The target is a DUF2187 domain-containing protein from Planococcaceae, and the sequence used here may cover just one domain of it.

Target sequence: MEPTKKFRVVYHFGAGVEAISTVEADTPKQAVSGLDADDFREFIGDHNTYYQFKMSEVKMVSVTEVTEDQ

The binder is a nanobody (VHH) of 123 residues, numbered sequentially along the chain rather than by an antibody scheme.

Starting sequence: EVQLVESGGGLVQAGGSLRLFCAASGFPVSQHAMSWLRQAPGKRREWVALISIFGSTEYADSVKDRFTISRDNAKNTVSLQMNSLKPEDTAIYFCARIPPGFLSSKERYIDYWGQGTQVTVSS

The site on the target combines strand residues (Y11, S21, V23, F40 to I44, Y50 and Q52) with loop residues (S33 to D36, D38 and D39). Nothing here is measured experimentally: structures and binding effects are both computational predictions. Each step makes a change to the best design so far, called the parent.

The first step makes S52R in CDR2. The starting design cannot be placed reliably on the target, so the serine has no assignable contacts. The change is of interest because it is predicted to impair binding. The variant's placement is also uncertain, leaving no structural explanation, and the starting design remains the parent.

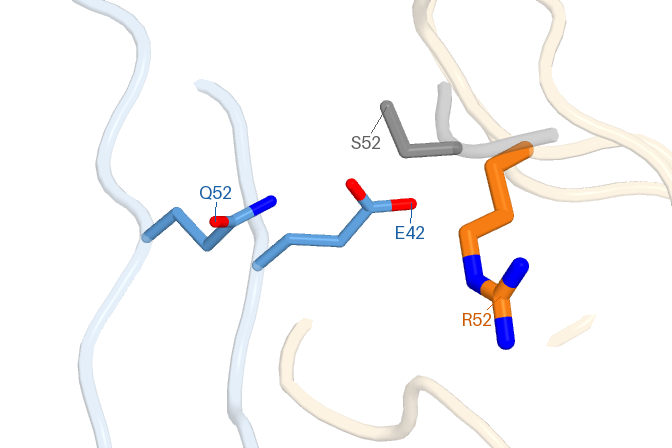
S52R is shown with target E42 and Q52, with the old side chain gray, the new one orange and target residues blue. In every panel, a dashed line is a polar contact in that particular model; the text follows the consensus of the predictions, so the two can differ.

R108K exchanges one positive side chain for another in CDR3, again with the old residue's partners unknown. The predicted consequence is greatly strengthened binding. The nanobody now takes a defined position, with K108 forming a salt bridge to target D36. Since charge is conserved, lysine's compact amino group may fit here better than arginine's broad guanidinium. R108K is carried forward.

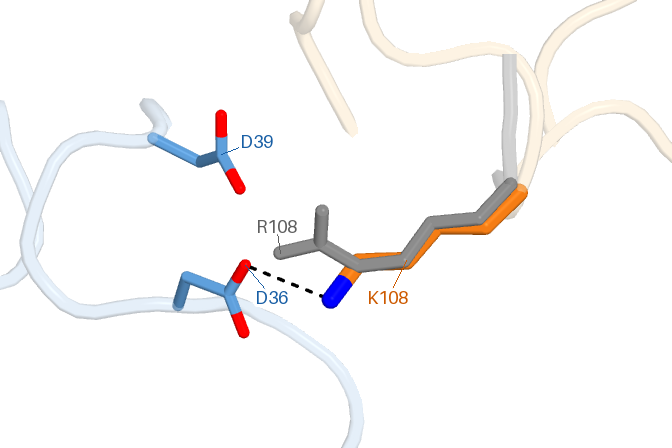
R108K is shown with target D36 and D39.

G101E replaces a CDR3 glycine whose backbone hydrogen-bonds to that of target E42. The substitution sharply reduces predicted affinity. The variant has no dependable bound model, so contacts cannot explain the loss. This parent may have difficulty accommodating a side chain in place of the small, flexible glycine, and it is kept unchanged.

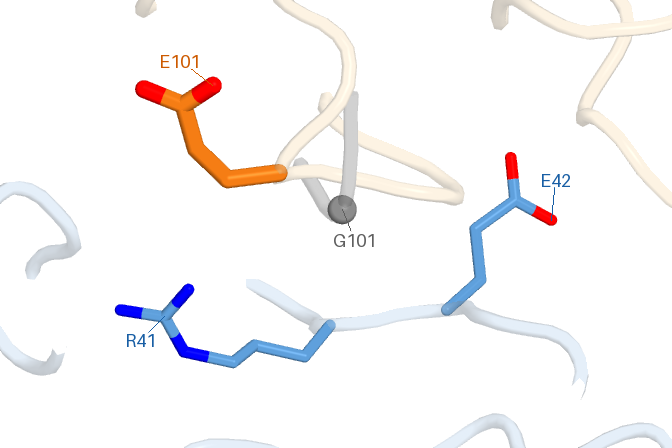
G101E is laid onto the parent's pose, beside target R41 and E42.

F54V alters a CDR2 phenylalanine that rests against target Y50. Owing to this change, the modelled complex strengthens. Valine still meets Y50, and the neighbouring binder residue I53 gains contact with target I44. The smaller side chain probably lets CDR2 settle more closely against the strands. The design with R108K+F54V becomes the parent.

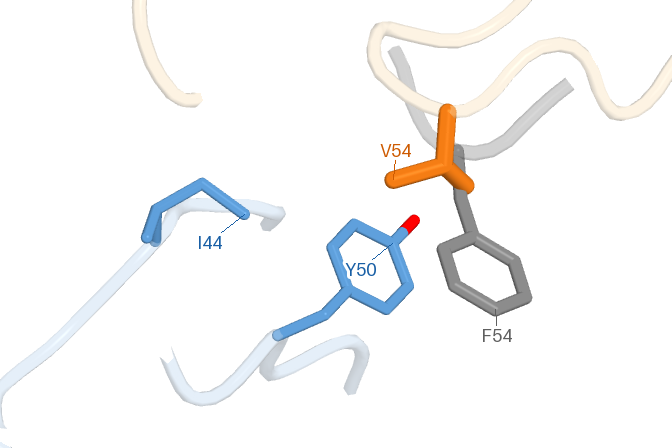
F54V is shown with target I44 and Y50.

K106Y replaces a CDR3 lysine that forms salt bridges with target D36, D38 and D39 and also lies against D39. The change merits attention because it is predicted to impair binding severely. No reliable arrangement of the complex remains, probably because a neutral aromatic ring cannot balance the clustered negative charges. The parent keeps K106.

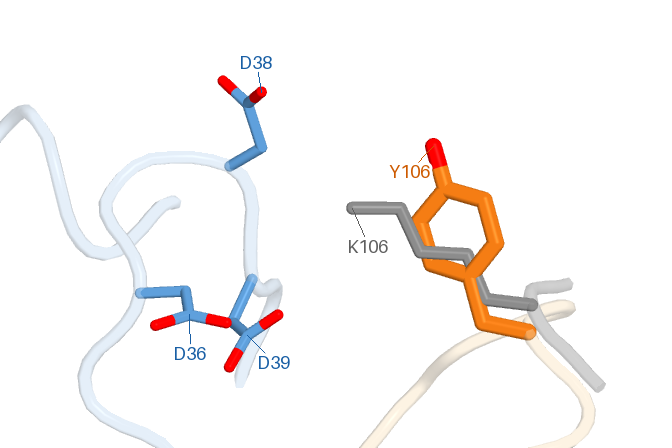
K106Y is shown with target D36, D38 and D39.

I53H acts on the CDR2 isoleucine that nestles against target E42, F43, I44 and Y50 while its backbone hydrogen-bonds to E42. The computed consequence is much weaker binding, and the variant has no well-defined position. A flat, polar imidazole seems a poor replacement for a branched hydrocarbon on this surface. The change is dropped.

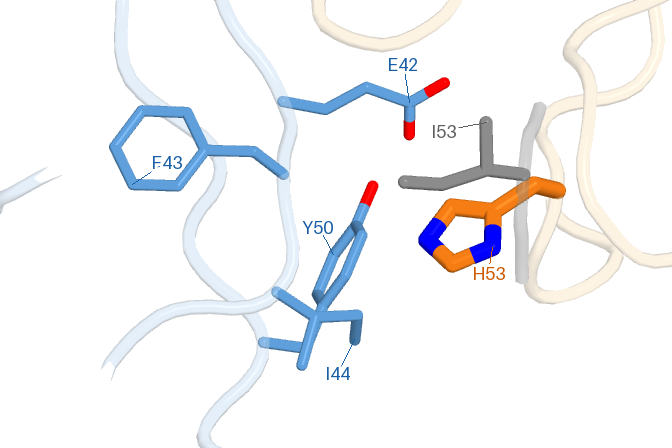
I53H is shown with target E42, F43, I44 and Y50.

I53K puts lysine in place of the same isoleucine, with its contacts to target E42, F43, I44 and Y50. The substitution greatly reduces predicted affinity. Lysine keeps the backbone hydrogen bond and still touches E42 and Y50, but loses F43 and I44. Its slender, charged side chain apparently cannot fill the nonpolar space as isoleucine does, and I53 stays.

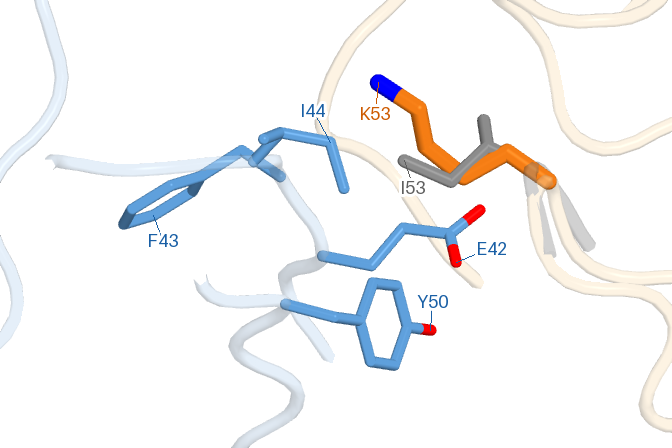
I53K is shown with target E42, F43, I44 and Y50.

L103F enlarges a CDR3 leucine that lies against target F40, E42 and Q52 and shares a backbone hydrogen bond with F40. With this change, the modelled complex holds about as well as before. Phenylalanine makes the same contacts, suggesting that there is room for a ring but little to gain from it. The parent retains leucine.

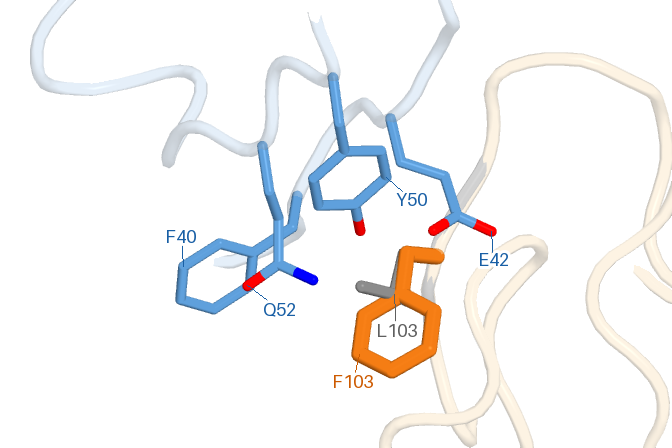
L103F is shown with target F40, E42, Y50 and Q52.

F102W changes the adjacent CDR3 residue, whose ring sits against target G34 and L35. It is instructive because it is expected to impair binding heavily. Tryptophan touches G34 and R41 but leaves L35. In addition, binder S104 loses its hydrogen bond and packing with target D39, and binder K106 loses its salt bridge to target D36. The larger ring probably displaces this stretch of CDR3, and F102 is kept.

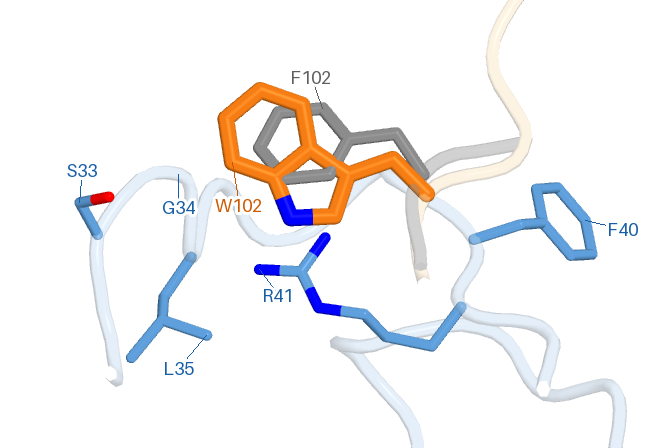
F102W is shown with target S33, G34, L35, F40 and R41.

G101E is now made in the parent carrying R108K+F54V, where the glycine again pairs its backbone with target E42. The predicted consequence is strengthened binding. Glutamate preserves that bond, forms a salt bridge with target R41, hydrogen-bonds to S21 and lies along R41 and F43, all of which plausibly explains the gain. The parent in which this change fared so badly differs only at position 54, so its computed effect depends on F54V, although the contacts do not show why. G101E is carried forward.

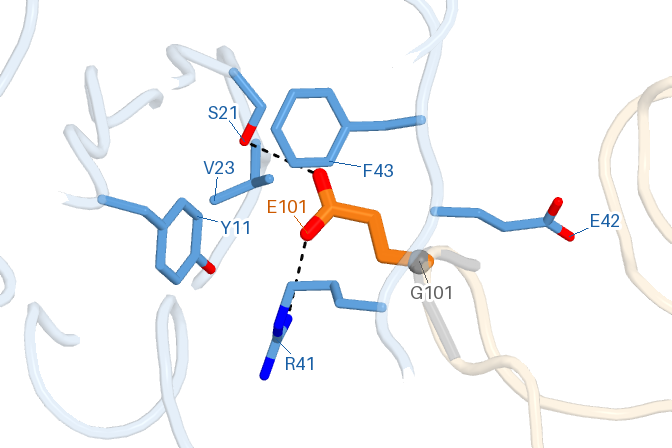
G101E is shown with target Y11, S21, V23, R41, E42 and F43.

S105R replaces a CDR3 serine that has no persistent contact with the target. The substitution is about neutral with respect to predicted affinity. Arginine finds no lasting partner either, which suggests that extra positive charge in CDR3 needs to be suitably placed to help. The parent is unchanged.

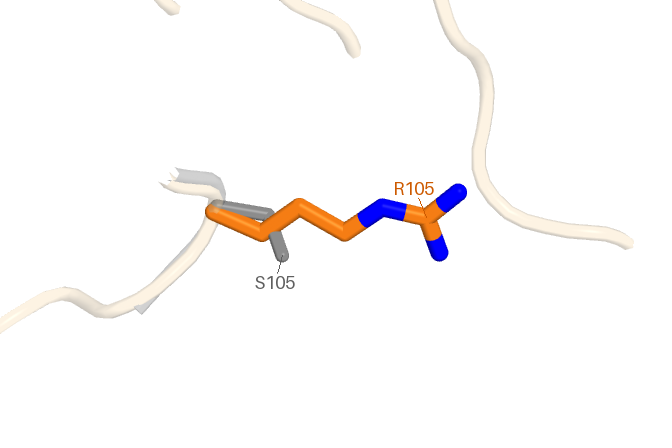
S105R is shown with no target residue near enough to draw.

V29L lengthens a CDR1 side chain that does not steadily engage the target. After this change, the modelled complex stays much as it was. Leucine likewise makes no stable contact, as might be expected of a conservative exchange outside the interface. V29 is retained.

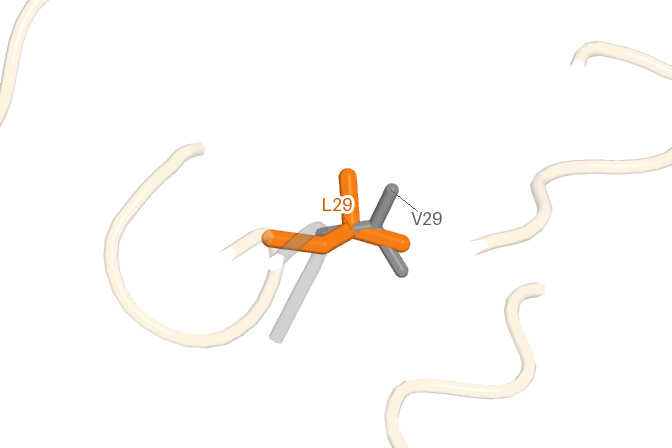
V29L is shown without target residues, as none lies close enough.

E101Q removes the charge from the binder glutamate that pairs with target R41, lies along R41 and F43, and hydrogen-bonds to S21 and the E42 backbone. It is worth a look because it hardly moves predicted binding. Glutamine replaces the salt bridge with a hydrogen bond to R41 and keeps the other contacts. Reach and hydrogen bonding therefore seem to matter more here than charge. The parent keeps E101.

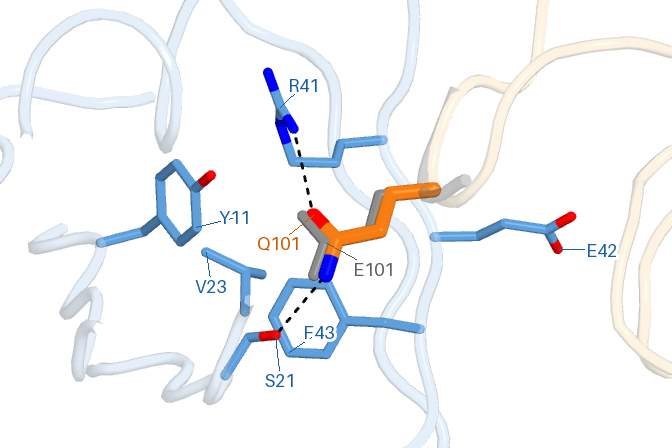
E101Q is shown with target Y11, S21, V23, R41, E42 and F43.

S104R replaces a CDR3 serine that sits against target D39 and hydrogen-bonds to it. The computed consequence is greatly weakened binding, with no trustworthy placement of the nanobody. Although arginine complements the nearby aspartates in charge, it is probably unable to reproduce the close fit of a short hydroxyl side chain. The change is discarded.

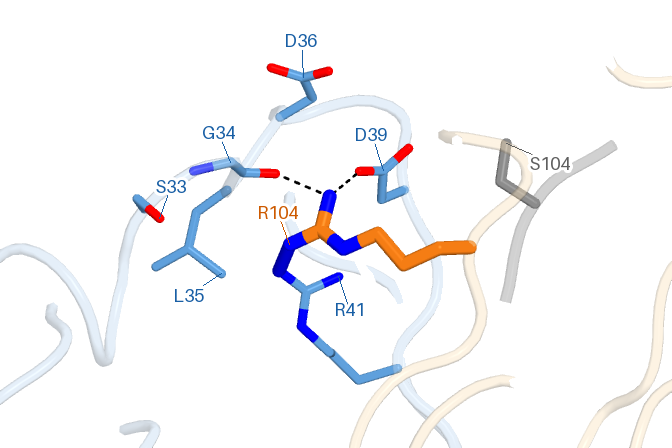
S104R is shown with target S33 to D36, D39 and R41.

Y109F takes the hydroxyl from a CDR3 tyrosine that rests on target L35 and D39 and hydrogen-bonds to D36, the D36 backbone and D39. The substitution strongly reduces predicted affinity. Phenylalanine only grazes D39. Binder E101 also loses its salt bridge and packing with target R41, while binder F102 trades target L35 for R41. The hydroxyl thus appears to hold much of CDR3 in position, and Y109 stays.

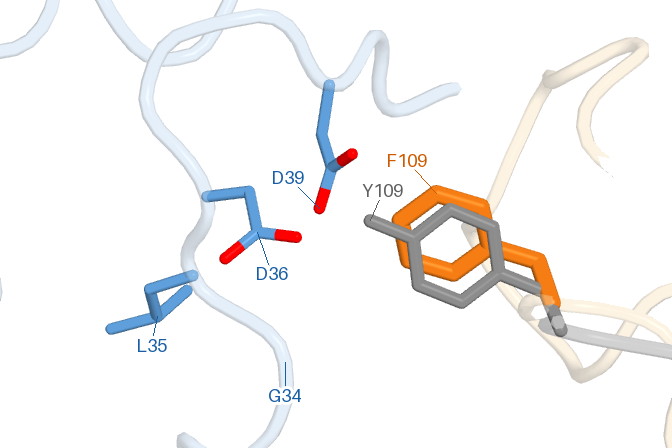
Y109F is shown with target G34, L35, D36 and D39.

K106H exchanges the binder lysine that bridges to target D36, D38 and D39. Owing to this change, the modelled complex weakens greatly, and its geometry becomes uncertain. Histidine is shorter and mostly uncharged at neutral pH, so, like tyrosine, it probably fails to bring a positive charge among the aspartates. The lysine is retained.

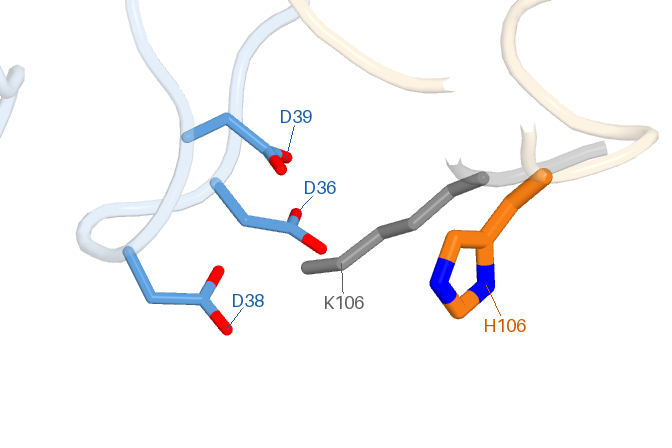
K106H is laid onto the parent's pose, beside target D36, D38 and D39.

Y109D puts aspartate in place of the binder tyrosine that engages target L35, D36 and D39. The change deserves notice because it is predicted to impair binding severely. The new carboxylate lies close to the like charge of target D39. As with Y109F, binder E101 lets go of target R41, and binder F102 moves from target L35 to R41. The shared pattern suggests that losing the tyrosine's hydrogen bonds is the common cause, with repulsion an added burden here. The parent stands.

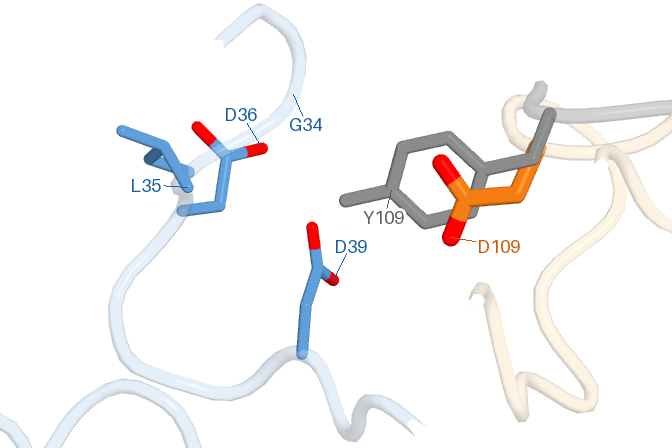
Y109D is shown with target G34, L35, D36 and D39.

I53N introduces an amide where the CDR2 isoleucine meets target E42, F43, I44 and Y50. The expected consequence is far weaker binding, and no bound arrangement can be assigned with confidence. Asparagine is not bulkier than isoleucine, so, taken with histidine and lysine, it points to a need for nonpolar character. I53 is kept.

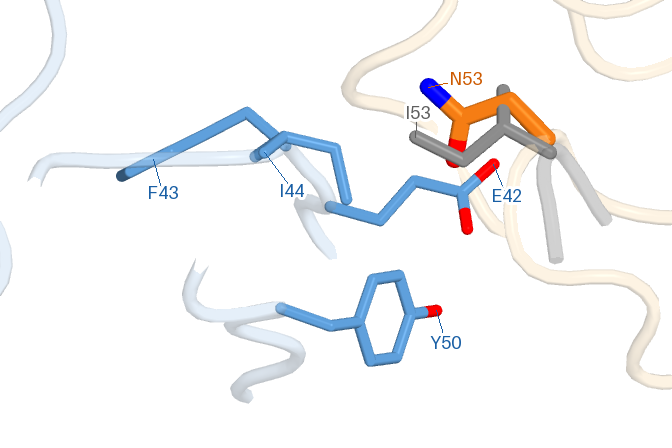
I53N is laid onto the parent's pose, beside target E42, F43, I44 and Y50.

S104G removes the binder side chain that touches and hydrogen-bonds to target D39. The substitution greatly reduces predicted affinity, leaving the nanobody without a settled position. Glycine lacks the hydroxyl and may also loosen the loop. Since both a larger and a smaller residue fare poorly, serine's short-range hydrogen bond is probably what matters, and S104 remains.

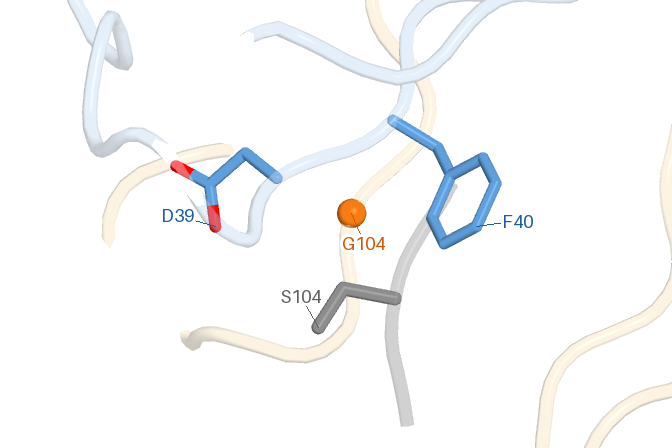
S104G is shown with target D39 and F40.

The best design overall carries F54V+G101E+R108K. It is predicted to bind far better than the starting design, and its interface is modelled with confidence.

Final sequence: EVQLVESGGGLVQAGGSLRLFCAASGFPVSQHAMSWLRQAPGKRREWVALISIVGSTEYADSVKDRFTISRDNAKNTVSLQMNSLKPEDTAIYFCARIPPEFLSSKEKYIDYWGQGTQVTVSS

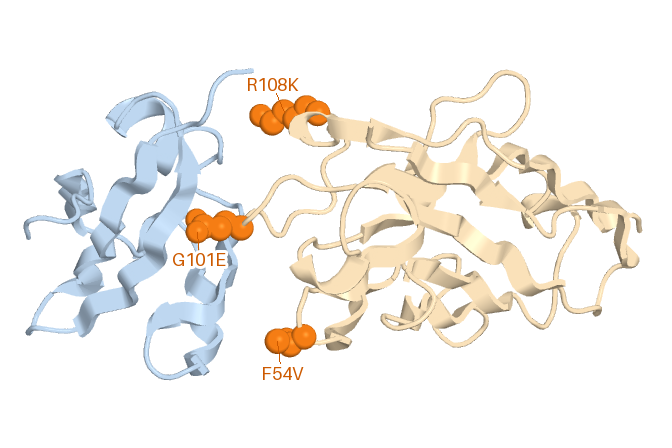
The whole final complex is shown with the target pale blue, the binder pale orange and the side chains that differ from the start as orange spheres.

The predictions favor a binder whose CDR3 meets the target's acidic loop with precisely placed charges and hydroxyls. Lysine at binder position 106 pairs with target D36, D38 and D39, and lysine is preferred to arginine at 108, opposite D36. Serine at 104 and tyrosine at 109 supply hydrogen bonds to the same loop, while phenylalanine at 102 covers target G34 and L35.

Along the strands, the models favor backbone pairing of binder positions 101 and 103 with target E42 and F40. Leucine and phenylalanine serve about equally at 103. Glutamate or glutamine at 101 reaches target S21 and R41, although the benefit is seen only with valine at binder position 54. In CDR2, that valine and isoleucine at 53 provide compact nonpolar side chains for the surface around target F43, I44 and Y50.

On the same computed evidence, a binder should avoid polar or charged residues at 53, tryptophan at 102, arginine or glycine at 104, loss of the positive charge at 106, and loss of the tyrosine hydroxyl at 109. The changes tried at 29 and 105, which lack steady contact with the target, offer no predicted advantage.